Biochemist: The target is a HEAT repeat domain-containing protein from a Thorarchaeota archaeon. The site mixes aromatic and aliphatic side chains with amides and acids, mostly on helices. How can an antibody Fv cover the greasy parts while satisfying the polar ones?

The target sequence: MVDELLREIKSEDQQVVLNAIDRLGILPDSDATSALTACLKDPRYMVRLFAAVQLGERKDPSAIPSLIESLHDSSLFVRQTAAGALENIGGPKALAAVKKAEAEGLLLDELPDGIILGPV

The starting Fv: VH: QVQLQQSAAELARPGASVKMSCKASGYNFKIYFMHWIKQRPGQGLEWIGYILPVNGITEYNQKFRDKTTLTADKSSSTAYMQLSSLTSEDSAVYYCARGQDDDTYIDYWGQGTLVTVSA VL: QAVVTQESALTTSPGETVTLTCRSSTGAVTTSNGANWVQEKPDHLFTGLIGGTSTRVPGVPARFSGSLIGDKAALTITGAQTEDEAIYFCALKYNYRLVFGGGTKLTVL

Backbone model:
């Protein structure tokens, strides 16, 4: 049931959240995309990472704006995952955003001067 | 219970390649990092790199970047490390070890795979 | 390239408190280095103890604690036991990559 999954993504137990994200990833409707997009704002980087994976696997273009925002996530792993998800969805807006992020060095493990993402 | 079962010892000649495995059980393989560590007699531990199986993200010690390839098969819960262009300096025991994330602990270790490179 | 330095050997006695240290060549160790501590017992038996400087791996005895002391990461064993005789490695994170120290052989007499 979608209502149970929506409660589970709010759990303090990371494993519960990640399992719920897996199940949301295979649901056929756009409500699942909205729930996964909300997970991109979770304070736990593993939750944000796993949501980006599932959004990319769903290939739903409606996730593109949120995944583009994730290209500036404080976690390198989330930034790299968002880029992969955007490439998997495809389209000129998604691919251009990935190219821009690469050119700015956002996907490198050592950030260029002047890039501010979050606390380090 | 968490277990990491590594593949059998390898005997190889210089210039060859070997591929070893680390089969995980007792946890969600996709969401934990898998580290690989080298131990030569008398030289302590060297970190080789890690892979995050859910999406294949890797990091390597630069010393090993041209030497090693890390992969993972989510369907079999198995991580792999391939060593190429073997030399006598590659003779060592190689461990896989699970990491929870990039800021926390490395907790469970495999039993090790001995690689012997002989002329 | 960063070098991580540990005492080569320490000796303690059952019931004593002993502290092992982990120094970075690049400066003071901070929480961003995510210090890890790993125990090696005979026949290559490795067990994780501490990560993220101070987080104990579940199931590790409470006598093991991790901290920062001065410029170093530290592993403290409060009330050492004979089975704690082992080699202890620390690892420090530098920009997503780990560097292990040389290991400390702890003898418990």
């Amino acid at each position: 049931m979608v209502d149970e999954l929506l409660r589970e993504i709010k759990s303090e137990d990371q494993q519960v959240v990640l399992n719920a994200i897996d199940r949301l990833g295979i649901l056929p409707d756009s409500d699942a995309t909205s729930a996964l997009t909300a997970c991109l704002k979770d304070p736990r980087y593993m939750v944000r990472l796993f949501a980006a994976v599932q959004l990319g696997e769903r290939k739903d273009p409606s996730a593109i704006p949120s995944l583009i925002e994730s290209l500036h996530d404080s976690s390198l792993f989330v930034r790299q995952t968002a880029a992969g998800a955007l490439e998997n969805i495809g389209g000129p807006k998604a691919l251009a955003a990935v190219k821009k992020a690469e050119a700015e060095g956002l996907l490198l493990d050592e950030l260029p001067d002047g890039i501010i993402l979050g606390p380090v | 219970q968490v277990q990491l079962q590594q593949s059998a010892a390898e005997l190889a000649r210089p210039g060859a390649s070997v591929k070893m495995s680390c089969k995980a059980s007792g946890y969600n393989f996709k969401i934990y990092f898998m580290h690989w560590i080298k131990q030569r007699p008398g030289q302590g531990l060297e970190w080789i790199g890690y892979i995050l199986p859910v999406n294949g993200i890797t990091e390597y010690n630069q010393k090993f970047r041209d030497k090693t390839t890390l992969t993972a098969d989510k369907s079999s819960s198995t991580a792999y490390m391939q060593l190429s262009s073997l030399t006598s300096e590659d003779s060592a025991v190689y461990y896989c070890a699970r990491g929870q994330d990039d800021d926390t602990y490395i907790d469970y270790w495999g039993q090790g795979t001995l690689v012997t490179v002989s002329a | 390239q960063a070098v991580v330095t540990q005492e080569s050997a320490l000796t303690t006695s059952p019931g004593e408190t002993v502290t092992l240290t982990c120094r970075s060549s690049t400066g003071a160790v901070t929480t961003s280095n995510g210090a890890n501590w790993v125990q090696e017992k005979p026949d290559h038996l490795f067990t994780g103890l501490i990560g993220g400087t101070s987080t104990r791996v579940p199931g590790v005895p409470a006598r093991f604690s991790g901290s920062l002391i001065g410029d170093k990461a530290a592993l403290t064993i409060t009330g050492a036991q004979t089975e704690d005789e082992a080699i202890y490695f620390c690892a420090l994170k530098y920009n997503y990559r780990l560097v292990f120290g040389g290991g400390t052989k702890l003898t418990v007499l």

Structural biologist: We can take that mutant by mutant, comparing each with the template, the best design so far. All structures and outcomes here are predictions, not measurements. Numbering is sequential along each chain, not by an antibody scheme.

Biochemist: Start with heavy-chain I31V + L52D, in CDR-H1 and CDR-H2.

Structural biologist: It ranks far worse, and cannot be placed reliably on the target. In the template, Ile31 rests against target Leu18 and Phe50, and Leu52 against target Leu49. Charge beside a leucine is plausibly costly, but the smaller valine may contribute.

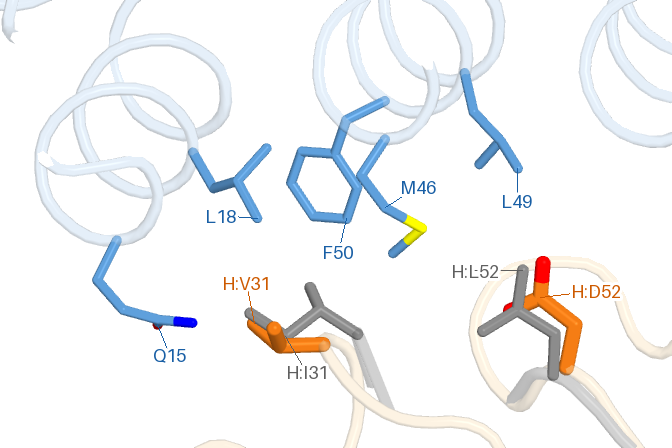
Heavy-chain I31V + L52D, overlaid on the earlier pose by target Leu18, Leu49 and Phe50, with old side chains gray, new ones orange and target residues blue. The close-ups each come from a single predicted structure, whose polar contacts are dashed; the description keeps to bonds found in a majority of the models.

Biochemist: What about heavy-chain F33K, in CDR-H1?

Structural biologist: It underperforms in silico. Phe33 lies against target Phe77; lysine instead hydrogen-bonds to target Tyr45 and touches Met46. Despite other new contacts, light-chain Arg97 loses its salt bridge to target Asp109. That and the lost ring contact probably outweigh the gains.

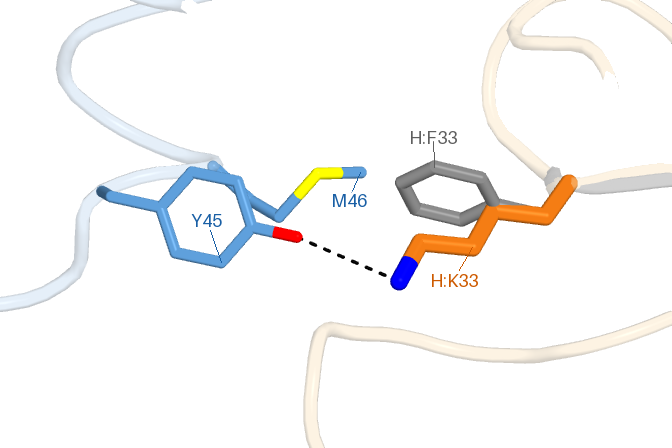
Heavy-chain F33K with target Tyr45 and Met46, the old binder overlaid on the new pose.

Biochemist: And heavy-chain N55V + D102Y, in CDR-H2 and CDR-H3?

Structural biologist: The ranking is essentially unchanged, so the template stays. Valine trades a hydrogen bond to target Thr81 for nonpolar contact with Thr81 and Leu49. Tyr102 keeps the aspartate's contact with target Phe77 but drops its hydrogen bonds to Tyr45. Gains and losses may cancel.

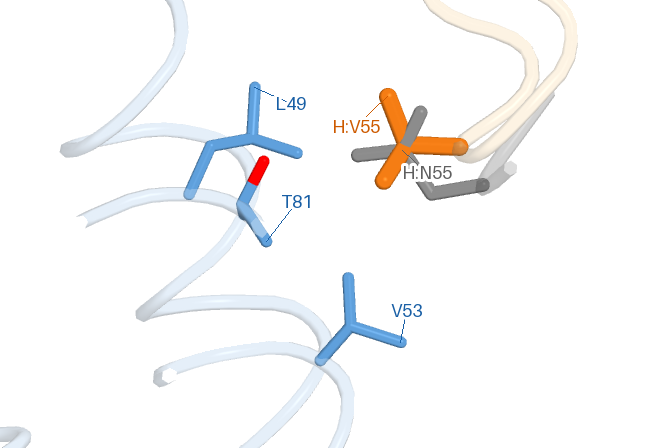
Heavy-chain N55V with target Leu49, Val53 and Thr81.

Biochemist: Heavy-chain Y50R + L52Y, both in CDR-H2?

Structural biologist: This pair comes out behind in the prediction. Tyr52 still reaches target Leu49, but Arg50 gives up the tyrosine's contact with target Phe77 and finds no lasting partner. I suspect that loss, though neither replacement is isolated.

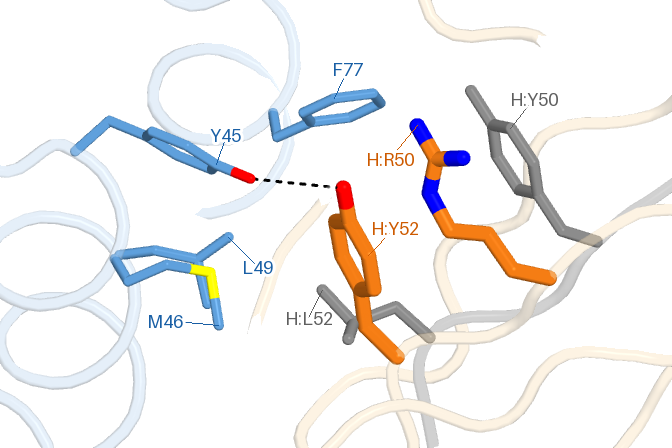
Heavy-chain Y50R + L52Y with target Leu49 and Phe77.

Biochemist: What does heavy-chain L52I do?

Structural biologist: It outperforms the template in silico and takes its place. The side chain's contact moves from target Leu49 to Phe77, which heavy-chain Glu59 now also touches. Isoleucine is equally greasy but branches nearer the backbone, so the gain is probably one of shape.

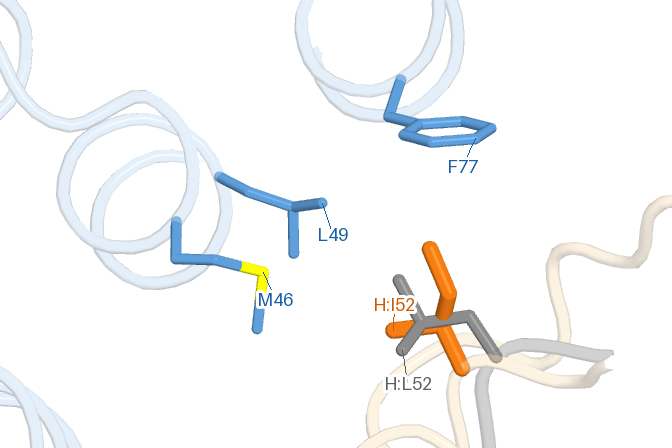
Heavy-chain L52I with target Met46, Leu49 and Phe77.

Biochemist: How about heavy-chain D102F + light-chain Y96R, the latter in CDR-L3?

Structural biologist: Together they are predicted to destabilize the complex severely. Phe102 loses the aspartate's hydrogen bonds to target Tyr45, only grazing it and Phe77. Arg96 keeps the tyrosine's contacts with target Leu76 and Phe77 and adds a salt bridge to Asp109. That bridge does not rescue the pair, and the blame cannot be divided.

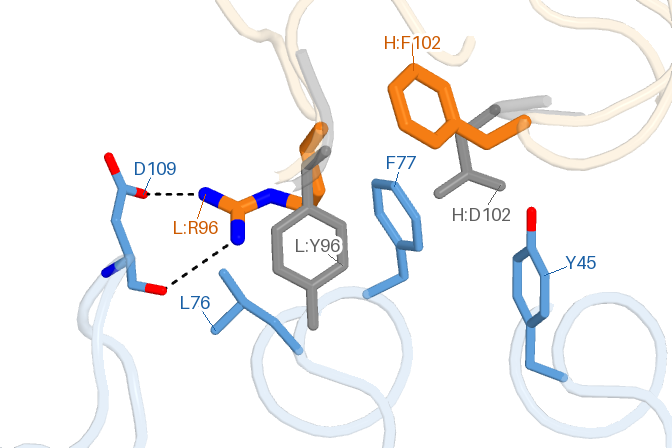
Heavy-chain D102F + light-chain Y96R with target Tyr45, Leu76, Phe77 and Asp109.

Biochemist: Heavy-chain Y32P, back in CDR-H1?

Structural biologist: It ranks far worse. Tyr32 only brushes target Gln15, so losing that explains little. Proline restricts the backbone and may distort the loop; heavy-chain Ile57 and Glu59 also leave target Phe77.

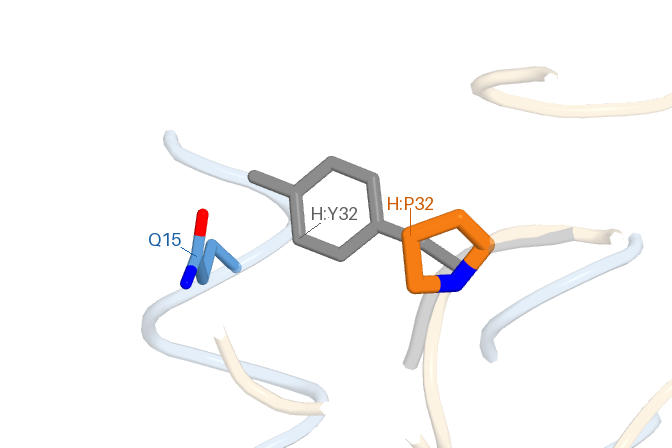
Heavy-chain Y32P with target Gln15.

Biochemist: Take heavy-chain I31N + light-chain K93R, the latter in CDR-L3.

Structural biologist: This mutant comes out ahead in the prediction, and both replacements enter the template. Asn31 retains isoleucine's contacts with target Gln15, Leu18 and Phe50 while adding hydrogen bonds to Gln15 and Asn19. An amide suits that polar edge. Neither lysine nor arginine at 93 holds a target contact, so Asn31 is the likelier cause, though unproven.

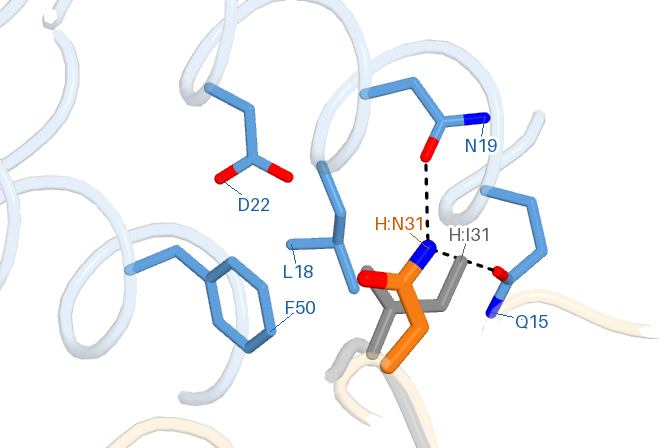
Heavy-chain I31N with target Gln15, Leu18, Asn19 and Phe50.

Biochemist: And heavy-chain Y32F?

Structural biologist: It ranks level with the template and is not kept. Either ring lies against target Gln15, so the hydroxyl seems dispensable.

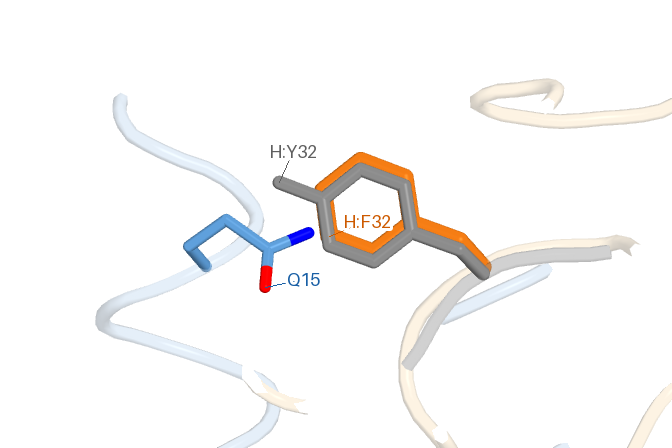
Heavy-chain Y32F with target Gln15.

Biochemist: What happens with heavy-chain Y50I?

Structural biologist: The prediction hardly moves, and Tyr50 stays. Isoleucine also meets target Phe77, suggesting that aromaticity is optional here. Light-chain Asn95 loses a hydrogen bond to the backbone of target Asp109 without evident net cost.

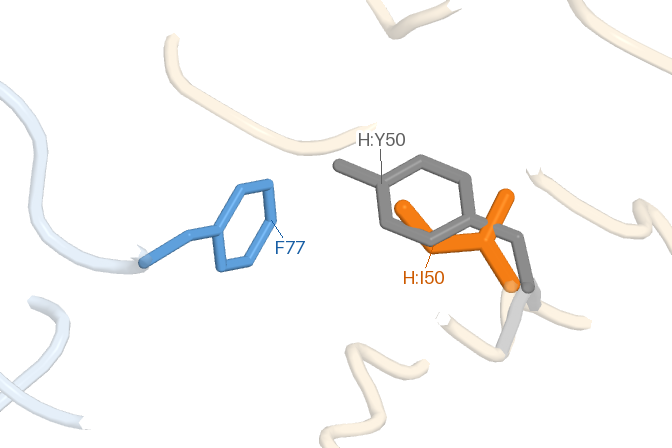
Heavy-chain Y50I with target Phe77.

Biochemist: Heavy-chain K30W, in CDR-H1?

Structural biologist: That replacement is predicted to destabilize the complex. Lys30 forms a salt bridge with target Asp22, whereas tryptophan merely skims Asp22 and Phe50. Its bulk apparently cannot substitute for a complementary charge.

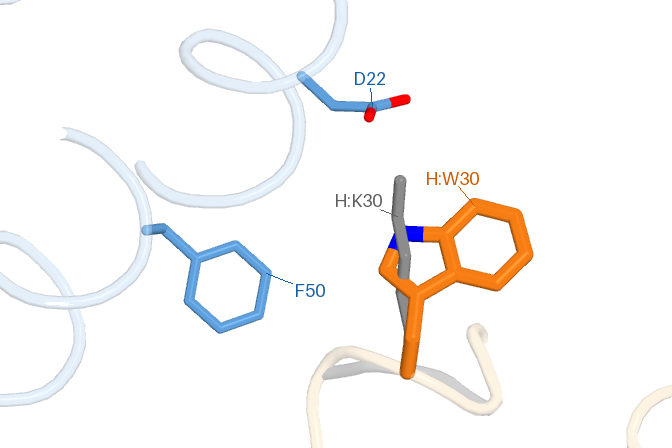
Heavy-chain K30W with target Asp22 and Phe50.

Biochemist: How does light-chain Y96F fare?

Structural biologist: It underperforms in silico. The ring still sits against target Leu76 and Phe77, but the template's hydrogen bond to the Leu76 backbone disappears. Unlike that of heavy-chain Tyr32, this hydroxyl appears to matter.

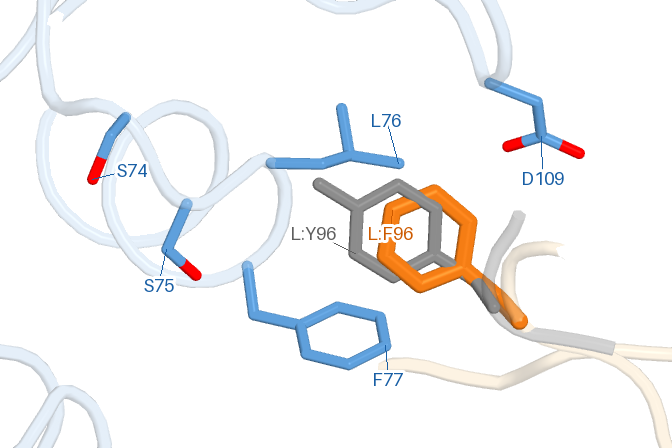
Light-chain Y96F with target Ser75, Leu76 and Phe77.

Biochemist: Heavy-chain Q100P + D102L, both in CDR-H3?

Structural biologist: They are predicted to stabilize the complex, and this mutant becomes the template. Gln100 scarcely reaches target Gln14 and Met46, while Pro100 makes a backbone hydrogen bond to Gln14. Leu102 gives up the aspartate's side-chain bond to target Tyr45 but keeps the backbone one and the Phe77 contact. Proline may stiffen the loop, and leucine removes a charge beside a ring; either could be responsible.

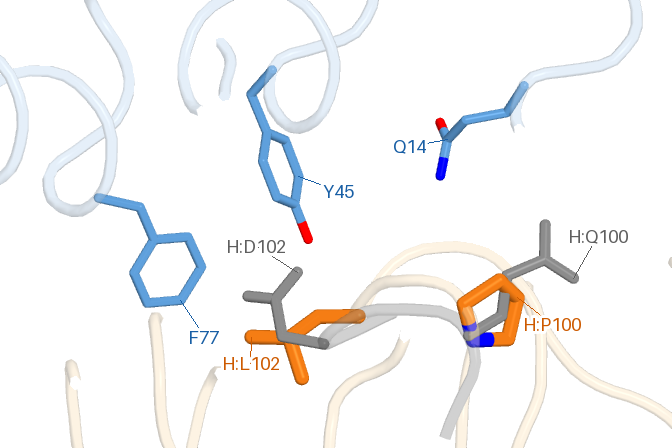
Heavy-chain Q100P + D102L with target Gln14, Tyr45 and Phe77.

Biochemist: What about heavy-chain Y50L?

Structural biologist: It ties with the template in silico, so tyrosine remains. Leucine makes only glancing contact with target Phe77, while heavy-chain Ile57 gains contacts with target Gln80 and Thr81, perhaps compensating.

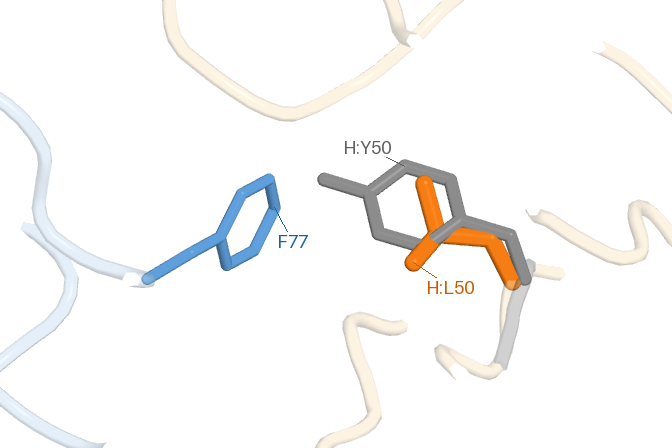
Heavy-chain Y50L with target Phe77.

Biochemist: And light-chain Y96G?

Structural biologist: This one comes out behind in the prediction. Glycine loses both the hydrogen bond to target Leu76 and the ring's contacts with Leu76 and Phe77. The binder shifts position, suggesting that tyrosine helps seat it.

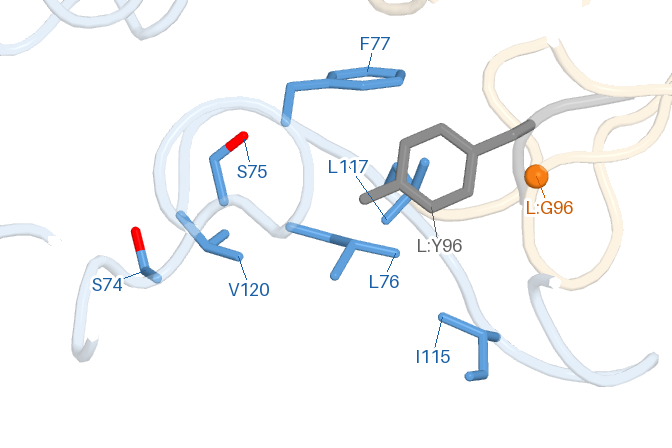
Light-chain Y96G with target Ser75, Leu76 and Phe77.

Biochemist: Heavy-chain F33Y + I52M?

Structural biologist: The mutant ranks worse. Tyr33 keeps phenylalanine's contacts with target Tyr45, Met46 and Phe77 and adds a hydrogen bond to Tyr45. Met52 touches target Leu49 and Phe77, as isoleucine does in this template. Heavy-chain Asn55 slips off target Val53, but the contacts offer no clear explanation.

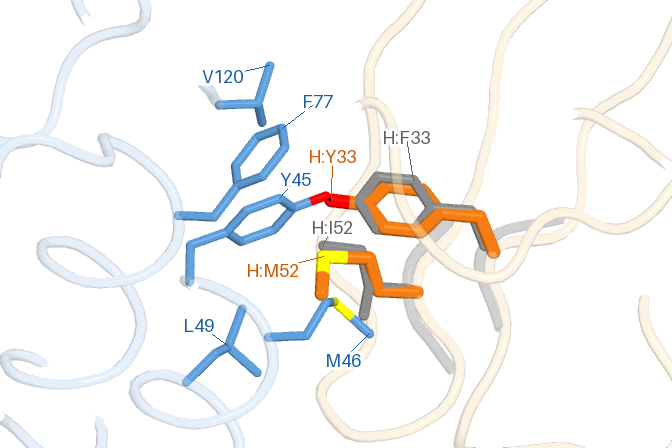
Heavy-chain F33Y + I52M with target Tyr45, Met46, Leu49 and Phe77.

Biochemist: Heavy-chain I52K + D103E, the latter in CDR-H3?

Structural biologist: It underperforms badly in silico, with no trustworthy binding arrangement. Asp103 only grazes target Tyr45 and Val120, whereas Ile52 nestles against target Leu49 and Phe77. Charge in that greasy spot is the likelier problem, echoing L52D, though both charged replacements come with a second change.

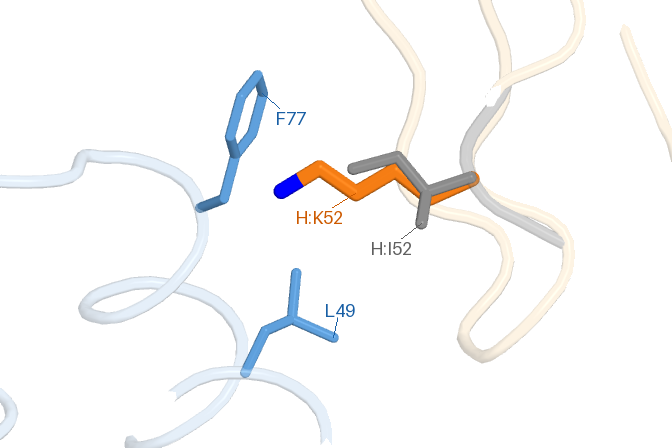
Heavy-chain I52K, overlaid on the earlier pose, with target Leu49 and Phe77.

Biochemist: Which design is best overall?

Structural biologist: The one carrying heavy-chain I31N + L52I + Q100P + D102L and light-chain K93R. It ranks far better than the start, and its interface is confidently predicted.

Its sequence: VH: QVQLQQSAAELARPGASVKMSCKASGYNFKNYFMHWIKQRPGQGLEWIGYIIPVNGITEYNQKFRDKTTLTADKSSSTAYMQLSSLTSEDSAVYYCARGPDLDTYIDYWGQGTLVTVSA VL: QAVVTQESALTTSPGETVTLTCRSSTGAVTTSNGANWVQEKPDHLFTGLIGGTSTRVPGVPARFSGSLIGDKAALTITGAQTEDEAIYFCALRYNYRLVFGGGTKLTVL

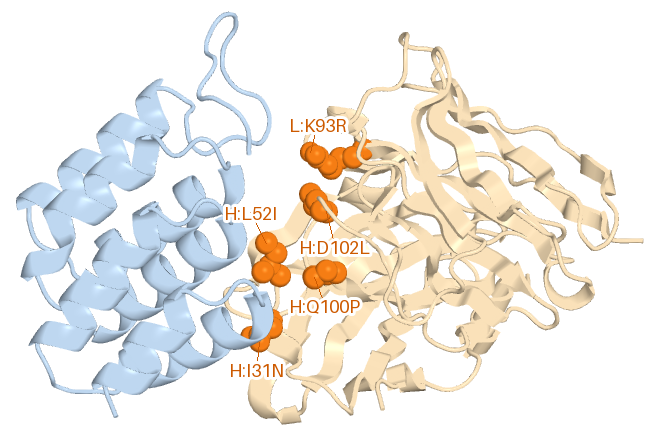
The final complex, target pale blue and binder pale orange, with side chains that differ from the start as orange spheres.

Biochemist: So what does this target want from a binder?

Structural biologist: The predictions favor nonpolar cover around target Phe77 and Leu49: heavy-chain Phe33, Ile52 and Leu102, with tyrosine, isoleucine or leucine at 50. Light-chain Tyr96 supplies both a ring against Phe77 and a hydroxyl for the Leu76 backbone.

Around that patch they favor matched polar partners: heavy-chain Lys30 for target Asp22, light-chain Arg97 for target Asp109, and heavy-chain Asn31 for target Gln15 and Asn19. The heavy-chain backbone at 100 and 102 bonds to target Gln14 and Tyr45. Support for Asn31, Pro100 and Leu102 comes only from paired replacements.

They disfavor, in the heavy chain, lysine at 33, proline in place of the ring at 32, tryptophan at 30 and probably either charge at 52, and in the light chain, giving up Tyr96. An added hydrogen bond or salt bridge does not by itself ensure better predicted binding.